# Side-chain recognition between a nanobody and a YmaF family protein

The target is a YmaF family protein from Bacillota, or possibly one domain of it: MDNPNQNLSNNAKQTHVHEIQGSVEIAEQNDPHSHRFATISGEAIPYGMDHYHEVSFKTDFFREHYHEFQGHTTTAIPIGNSHLHYLESVTTANAGHKHGFRFATLIDDPTSGQH

The starting nanobody, numbered sequentially rather than by an antibody scheme, is: EVQLLESGGGEVQPGGSLRLSCAASGFTAITLSMSWYRQAPGKQREWVSNILFDGITEYAESVKGRFTISRDNAKNTLYLQMSSLRAEDTAVYYCATLVLYVSGGSFTFTEYWGQGTLVTVKP

The predicted pose of the binder on its target:
Amino acid sequence: MDNPNQNLSNNAKQTHVHEIQGSVEIAEQNDPHSHRFATISGEAIPYGMDHYHEVSFKTDFFREHYHEFQGHTTTAIPIGNSHLHYLESVTTANAGHKHGFRFATLIDDPTSGQH
Amino acid sequence: EVQLLESGGGEVQPGGSLRLSCAASGFTAITLSMSWYRQAPGKQREWVSNILFDGITEYAESVKGRFTISRDNAKNTLYLQMSSLRAEDTAVYYCATLVLYVSGGSFTFTEYWGQGTLVTVKP
């Protein structure tokens, strides 16, 4: 019979996404430490003839805290027949500090193992 | 190799303006961001502003509304238009760029830095 979720709130069009992973920069001079993050971007958001992706993550829990981030990538950076995106920014503050970070996404080629 | 050369520093009265330039050469890779940093005597180097691959700009709160970063891709030159200068803006200003090298499926991020240009805002 019908799936009760077919008419629910997810109105996003399926386009493509990118894997995102990295480590934040070391912070806290008296207690130097870092955090790791890994996530998947949102779907492509059109911007003229180009696009970007939303990014949202929580870092791992380390030294009894974590940090968060919400923002978006640059537009597409061409790499061969595919592309990736870039972002550099800072996390939310927690435990009295923030961490800078930067990443390039993986390329948009999730099925390219045939080449 | 990327080489960066800053210019445009000098002495200025409070409330004055300067335009810094950073000429970039030697590109064989993708420029992910270009940035301005500054270091006042006896202080740690601090970030001032950046412009990302797609032209998105950001500013430190202390300079927002007074400084404008821009880029001329045809000349491979980064600019910092500084206005309403104050004594606390006195510093050596450095240009930096983050470059992505792609070889055989590997990504390498490399930072390049200029040698700096001195800005002095007289008391």

Every structure here is predicted, and every binding outcome is inferred from those predictions rather than measured.

## CDR2 and CDR3 against the target's strands and loops

Leu52His, in the nanobody's CDR2, is predicted to be deleterious relative to the starting design, which serves as the reference. Leu52 rests against target Thr74 and Glu88, whereas the histidine mutant cannot be placed reliably on the target. A rigid, polar ring may be a poor replacement for a branched hydrocarbon here, and leucine stays.

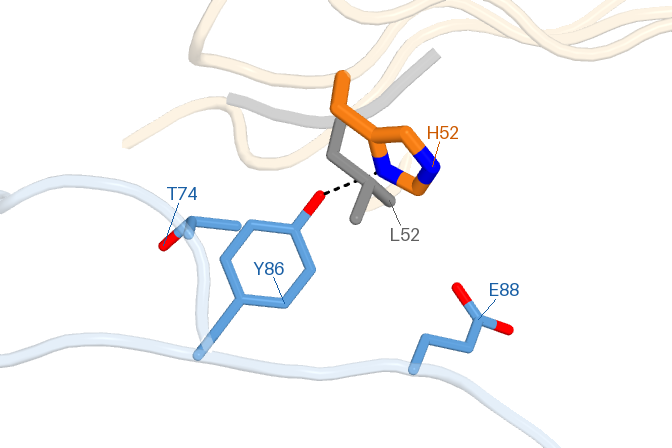
Leu52His beside target Thr74, Tyr86 and Glu88, with the old side chain in gray, the new one in orange and target residues in blue. Only one of the repeated predictions is pictured each time, with dashes for its possible hydrogen bonds; the discussion ignores those that don't recur across predictions.

Glu111Asp, in CDR3, is predicted to be neutral. Glutamate both lies against target Arg102 and forms a salt bridge with it, while the shorter aspartate keeps only the bridge. The charge pairing thus appears to matter more than the extra methylene group. The reference keeps Glu111.

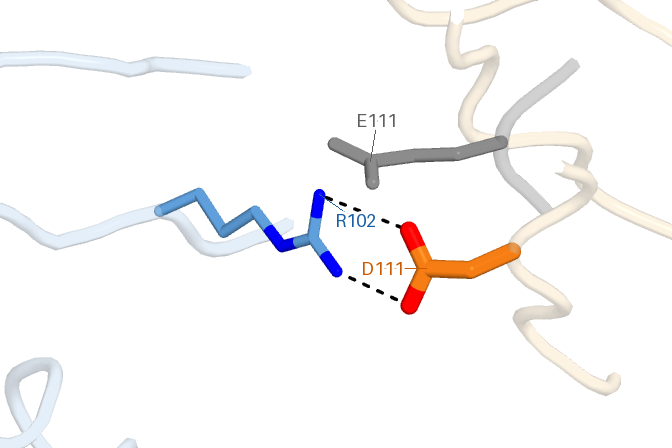
Glu111Asp beside target Arg102.

Phe53Tyr, in CDR2, scores above the reference and is carried forward. Both rings sit against target Ile77, and the added hydroxyl makes no identified hydrogen bond, so the contacts do not explain the gain. A ring with a polar tip may simply suit a partly exposed site.

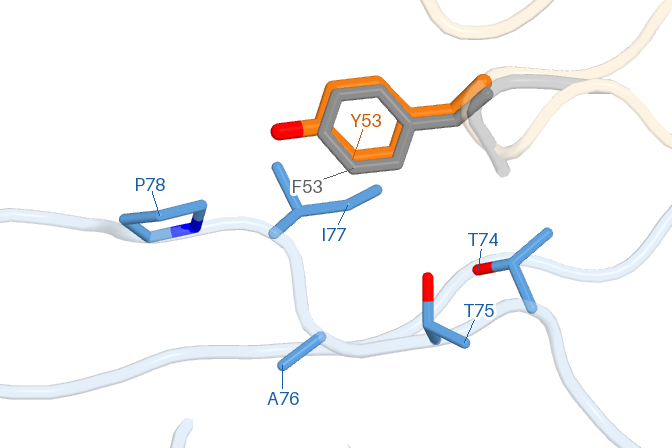
Phe53Tyr beside the target segment from Thr74 to Pro78.

The CDR3 mutant Phe107Leu outperforms the Tyr53 design in silico and becomes the reference. Phenylalanine contacts target Leu84 and Ile107, while leucine only grazes target Ile79 and Leu84. Elsewhere, nanobody Leu52 gains a contact with target Leu87. The smaller side chain may let the rest of the interface settle better, even though it covers less of the target itself.

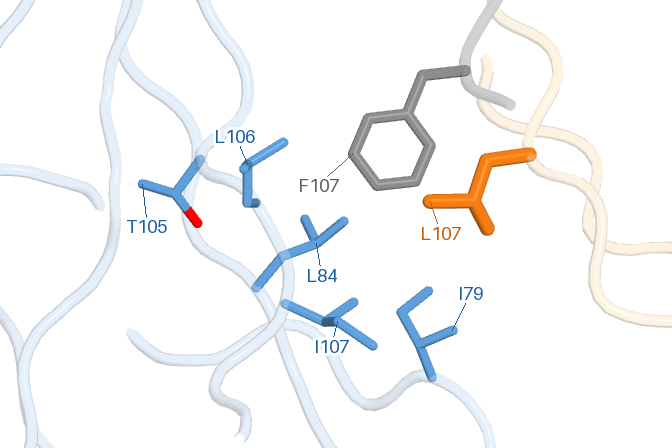
Phe107Leu among target residues including Ile79, Leu84 and Ile107.

## CDR1 and the margins of the interface

Leu32Trp, in CDR1, is predicted to be strongly harmful. Leu32 lies against target Tyr86, and with tryptophan in its place no dependable model of the complex emerges. The indole is probably too bulky for the space beside that ring, so leucine is retained.

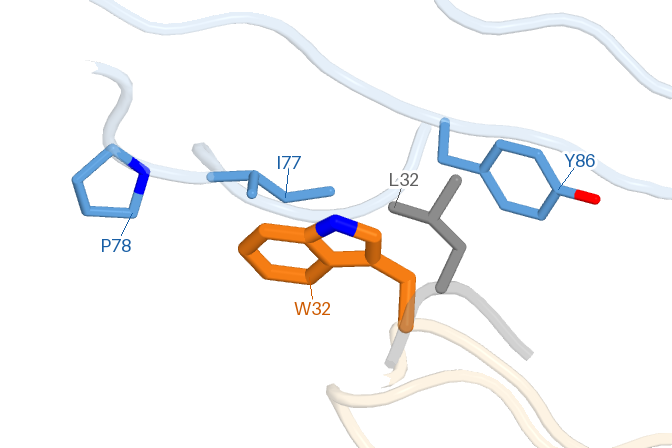
Leu32Trp superimposed on the reference pose, near target Ile77, Pro78 and Tyr86.

Thr110Pro, in CDR3, scores far below the reference and is dropped. Thr110 has no persistent contact with the target, yet the mutant's position on the target becomes uncertain. Proline restricts the backbone and removes an amide hydrogen, which could distort the stretch carrying the nanobody's contact residues Phe109 and Glu111.

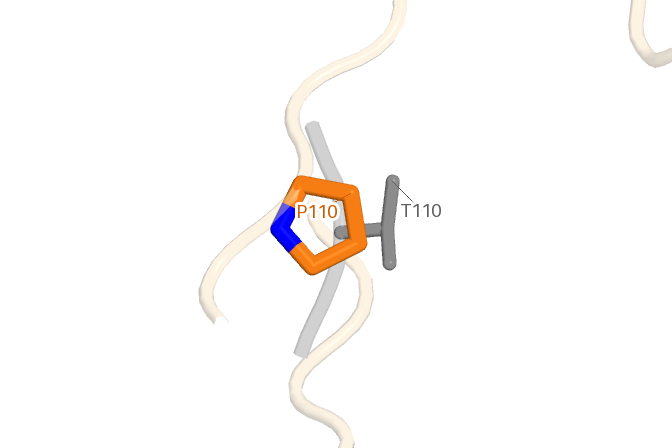
Thr110Pro superimposed on the reference pose, with no target residue near enough to draw.

For Ile56Tyr, in CDR2, the predicted effect is neutral. Isoleucine only brushes target His72 and Thr73, whereas tyrosine makes fuller contact with His72. Added contact at this edge seems to bring no net advantage, and Ile56 remains.

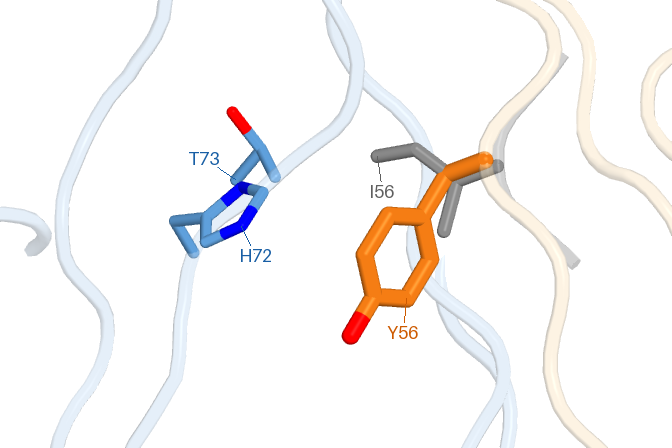
Ile56Tyr beside target His72 and Thr73.

## CDR2 along the target segment from Thr74 to Ile77

Asp54Ser is computed to be highly unfavorable. Nanobody Asp54 fits against target Thr74 and Thr75 and forms a hydrogen bond to the Thr75 backbone. The serine mutant has no well-defined binding mode. Although serine can form hydrogen bonds, it may lack the reach or charge that lets a carboxylate hold this loop.

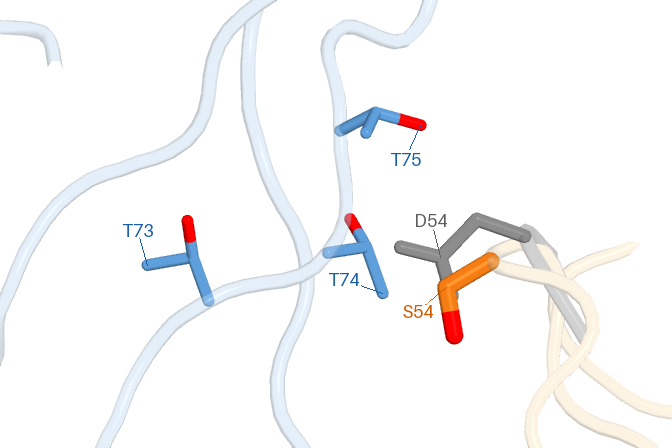
Asp54Ser beside target Thr73, Thr74 and Thr75.

Asp54Leu underperforms by a wide margin in silico, and its placement on the target is unreliable. Leucine resembles aspartate in size and branching, but its side chain cannot hydrogen-bond to the backbone of target Thr75. Shape alone appears insufficient, and Asp54 stays.

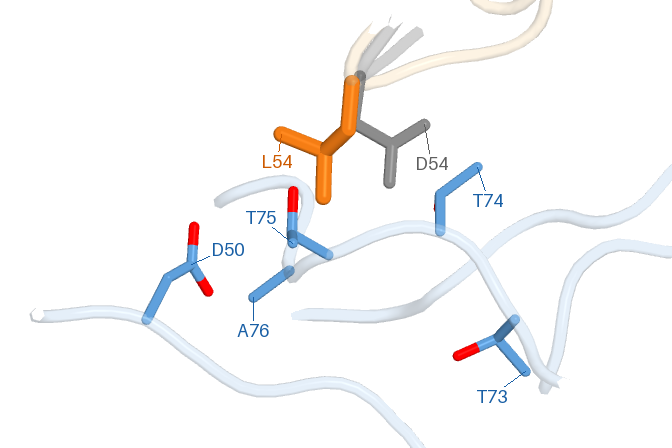
Asp54Leu superimposed on the reference pose, near target Asp50 and Thr73 to Ala76.

Tyr53Ile is predicted to be severely deleterious and is set aside. Isoleucine preserves tyrosine's contact with target Ile77 and adds one with Thr74, so the contacts alone do not account for the loss. A compact, β-branched side chain may be unable to reproduce the broad face of an aromatic ring.

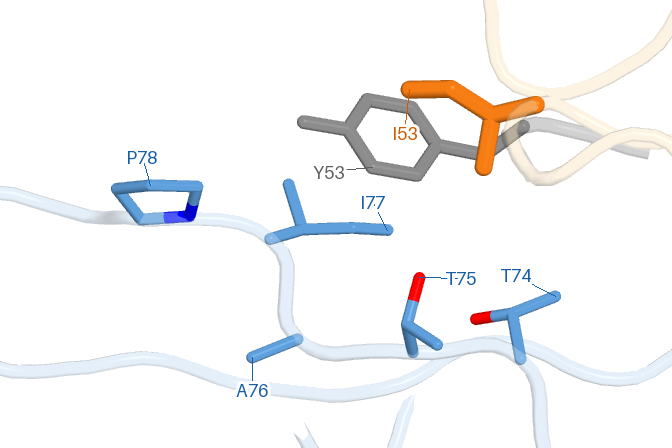
Tyr53Ile beside target residues Thr74 to Pro78.

## Around target Tyr86 and the neighboring threonine loop

Leu98Phe, in CDR3, is predicted to be beneficial and joins Tyr53 and Leu107 in the reference. Leucine and phenylalanine have the same target partners, Tyr86 and Arg102. Aromatic rings pair well with other rings and with arginine's flat guanidinium group, so the gain plausibly comes from a better match to both.

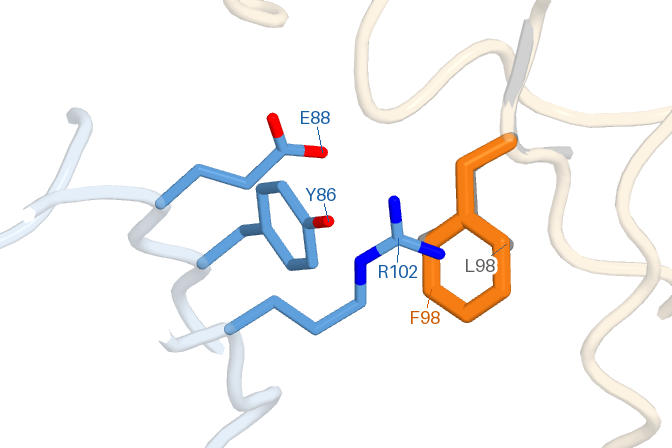
Leu98Phe beside target Tyr86, Glu88 and Arg102.

Asp54Trp, in CDR2, scores far below this new reference. Aspartate's fit against target Thr74 and Thr75, with its backbone hydrogen bond, gives way to a complex that cannot be modelled with confidence. Bulk may contribute, but the serine and leucine mutants point to the missing carboxylate as the shared cause.

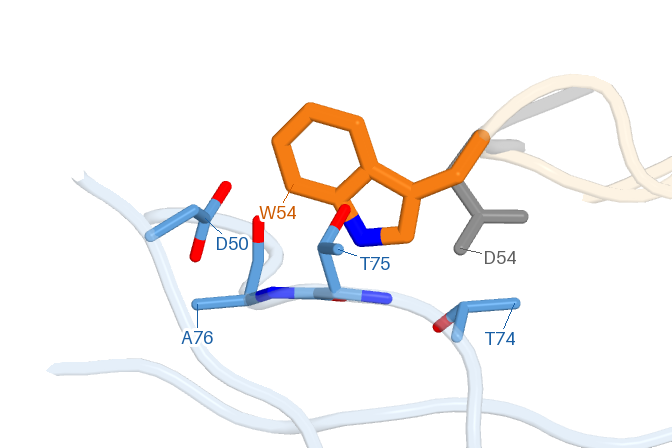
Asp54Trp superimposed on the reference pose, near target Asp50, Thr74, Thr75 and Ala76.

In CDR1, Leu32Glu is computed to be very unfavorable. Leucine offers a nonpolar surface to target Tyr86, while the glutamate mutant finds no convincing orientation. Burying a charge there would probably be costly. Together with the tryptophan result, this suggests a site that needs both moderate size and hydrophobicity, and Leu32 is kept.

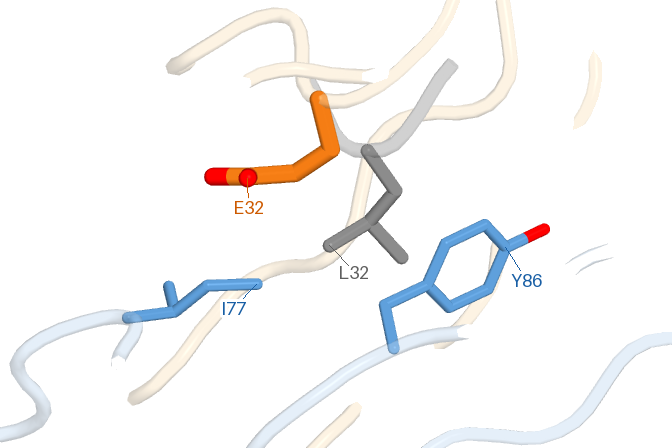
Leu32Glu superimposed on the reference pose, near target Ile77 and Tyr86.

## CDR3 beside target Arg102 and Ala104

Phe98Tyr is predicted to be harmless, with no clear advantage. Tyrosine meets target Tyr86 and Arg102 just as phenylalanine does. The ring seems to be the useful feature and the hydroxyl merely tolerated, so the reference continues with Phe98.

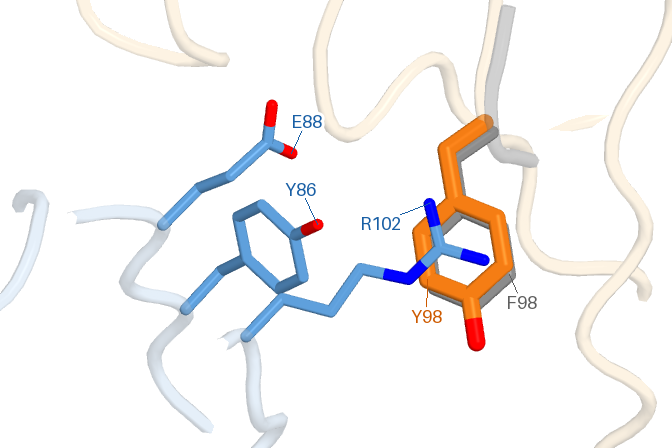
Phe98Tyr beside target Tyr86, Glu88 and Arg102.

Phe109Val underperforms the reference in silico and is not kept. Phe109 reaches target Ala104, but valine makes no lasting contact. Nanobody Leu100 picks up a contact with target Leu84, while Phe98 loses target Tyr86 and Glu111 loses its salt bridge to target Arg102. The large ring may therefore help position other parts of CDR3 as well as making its own contact.

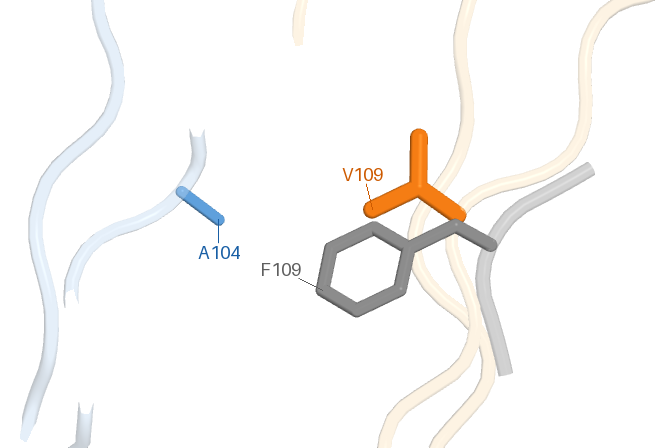
Phe109Val beside target Ala104.

## The tip of CDR2

Tyr53Met is predicted to be markedly harmful. Methionine retains the contact with target Ile77 and also reaches Thr74, as isoleucine does. The similar results for a flexible and a branched side chain suggest that nonpolar contact alone cannot replace the tyrosine ring.

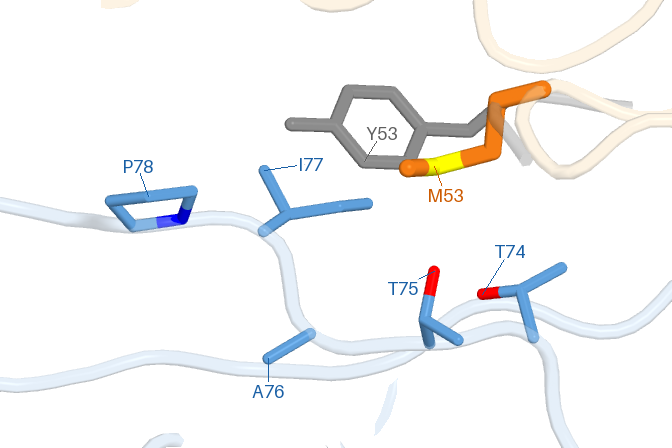
Tyr53Met beside the target segment from Thr74 to Pro78.

Tyr53Arg scores below the reference, which keeps its tyrosine. Arginine still lies against target Ile77, and nanobody Leu107 gains contact with target Ile79. However, nanobody Asp54 and Val102 lose their packing against target Thr75 and Ile79, respectively. Arginine's flat, polar end may imitate tyrosine in part while shifting the surrounding interface.

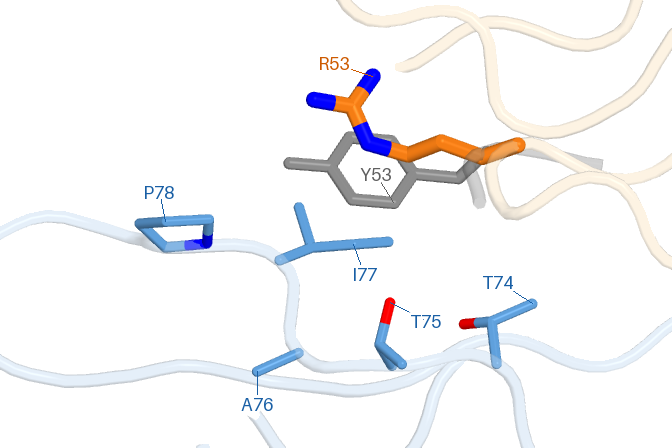
Tyr53Arg beside target residues Thr74 to Pro78.

Asp54Ser, now made in the reference containing Phe98, is again computed to be highly unfavorable. Aspartate contacts target Thr74 and Thr75 and bonds to the latter's backbone, whereas serine leaves the binding mode unresolved. The gain in CDR3 apparently cannot compensate for losing this CDR2 interaction, and Asp54 remains.

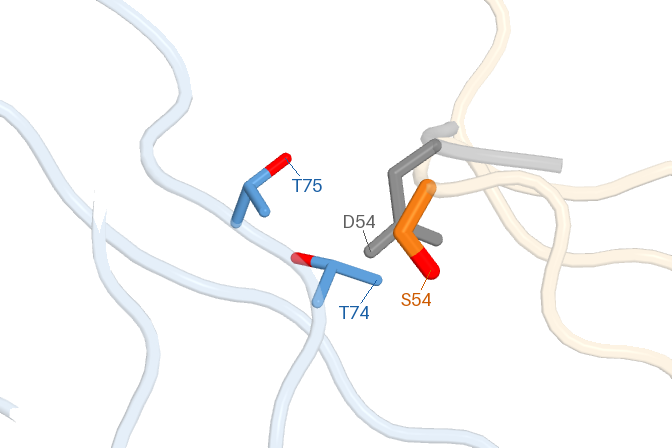
Asp54Ser beside target Thr74 and Thr75.

## The interface as a whole

The best design of the series is Phe53Tyr+Leu98Phe+Phe107Leu, which scores far above the starting nanobody and has a confidently predicted interface.

Its sequence is: EVQLLESGGGEVQPGGSLRLSCAASGFTAITLSMSWYRQAPGKQREWVSNILYDGITEYAESVKGRFTISRDNAKNTLYLQMSSLRAEDTAVYYCATFVLYVSGGSLTFTEYWGQGTLVTVKP

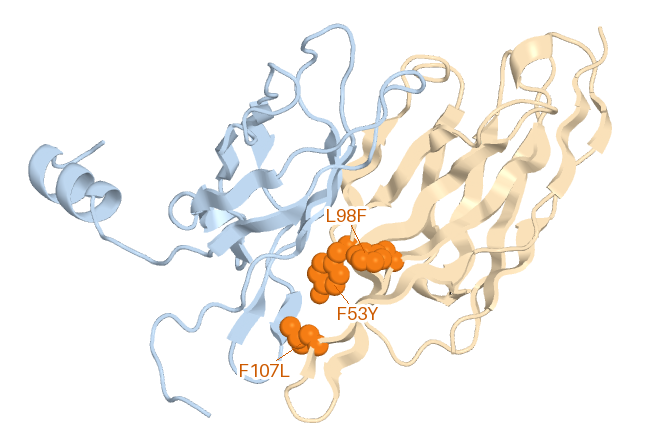
The whole final complex, with the target in pale blue, the nanobody in pale orange and the side chains of Phe53Tyr+Leu98Phe+Phe107Leu as orange spheres.

In CDR2, the predictions favor aspartate at position 54 to hydrogen-bond with the backbone of target Thr75, tyrosine at 53 against target Ile77, and leucine at 52 against target Thr74. In CDR1 they favor a medium-sized hydrophobic residue, leucine, at 32 beside target Tyr86.

In CDR3 they favor phenylalanine or tyrosine at 98 against target Tyr86 and Arg102, phenylalanine at 109 over target Ala104, and leucine rather than phenylalanine at 107. Either acidic residue at 111 can pair with target Arg102. The modelled interface also includes hydrogen bonds from nanobody Ser33 and Asn50 to target Glu88, and contacts from nanobody Ile30 and Val102 to target Ile77 and Ile79, respectively, although no mutant tests them.

The predictions argue against removing the nanobody's carboxylate at 54, giving up the aromatic rings at 53 or 109, placing a very bulky or acidic residue at 32, and introducing histidine at 52 or proline at 110. Across this site, they favor side chains matched in shape and chemistry over those that simply touch more of the target.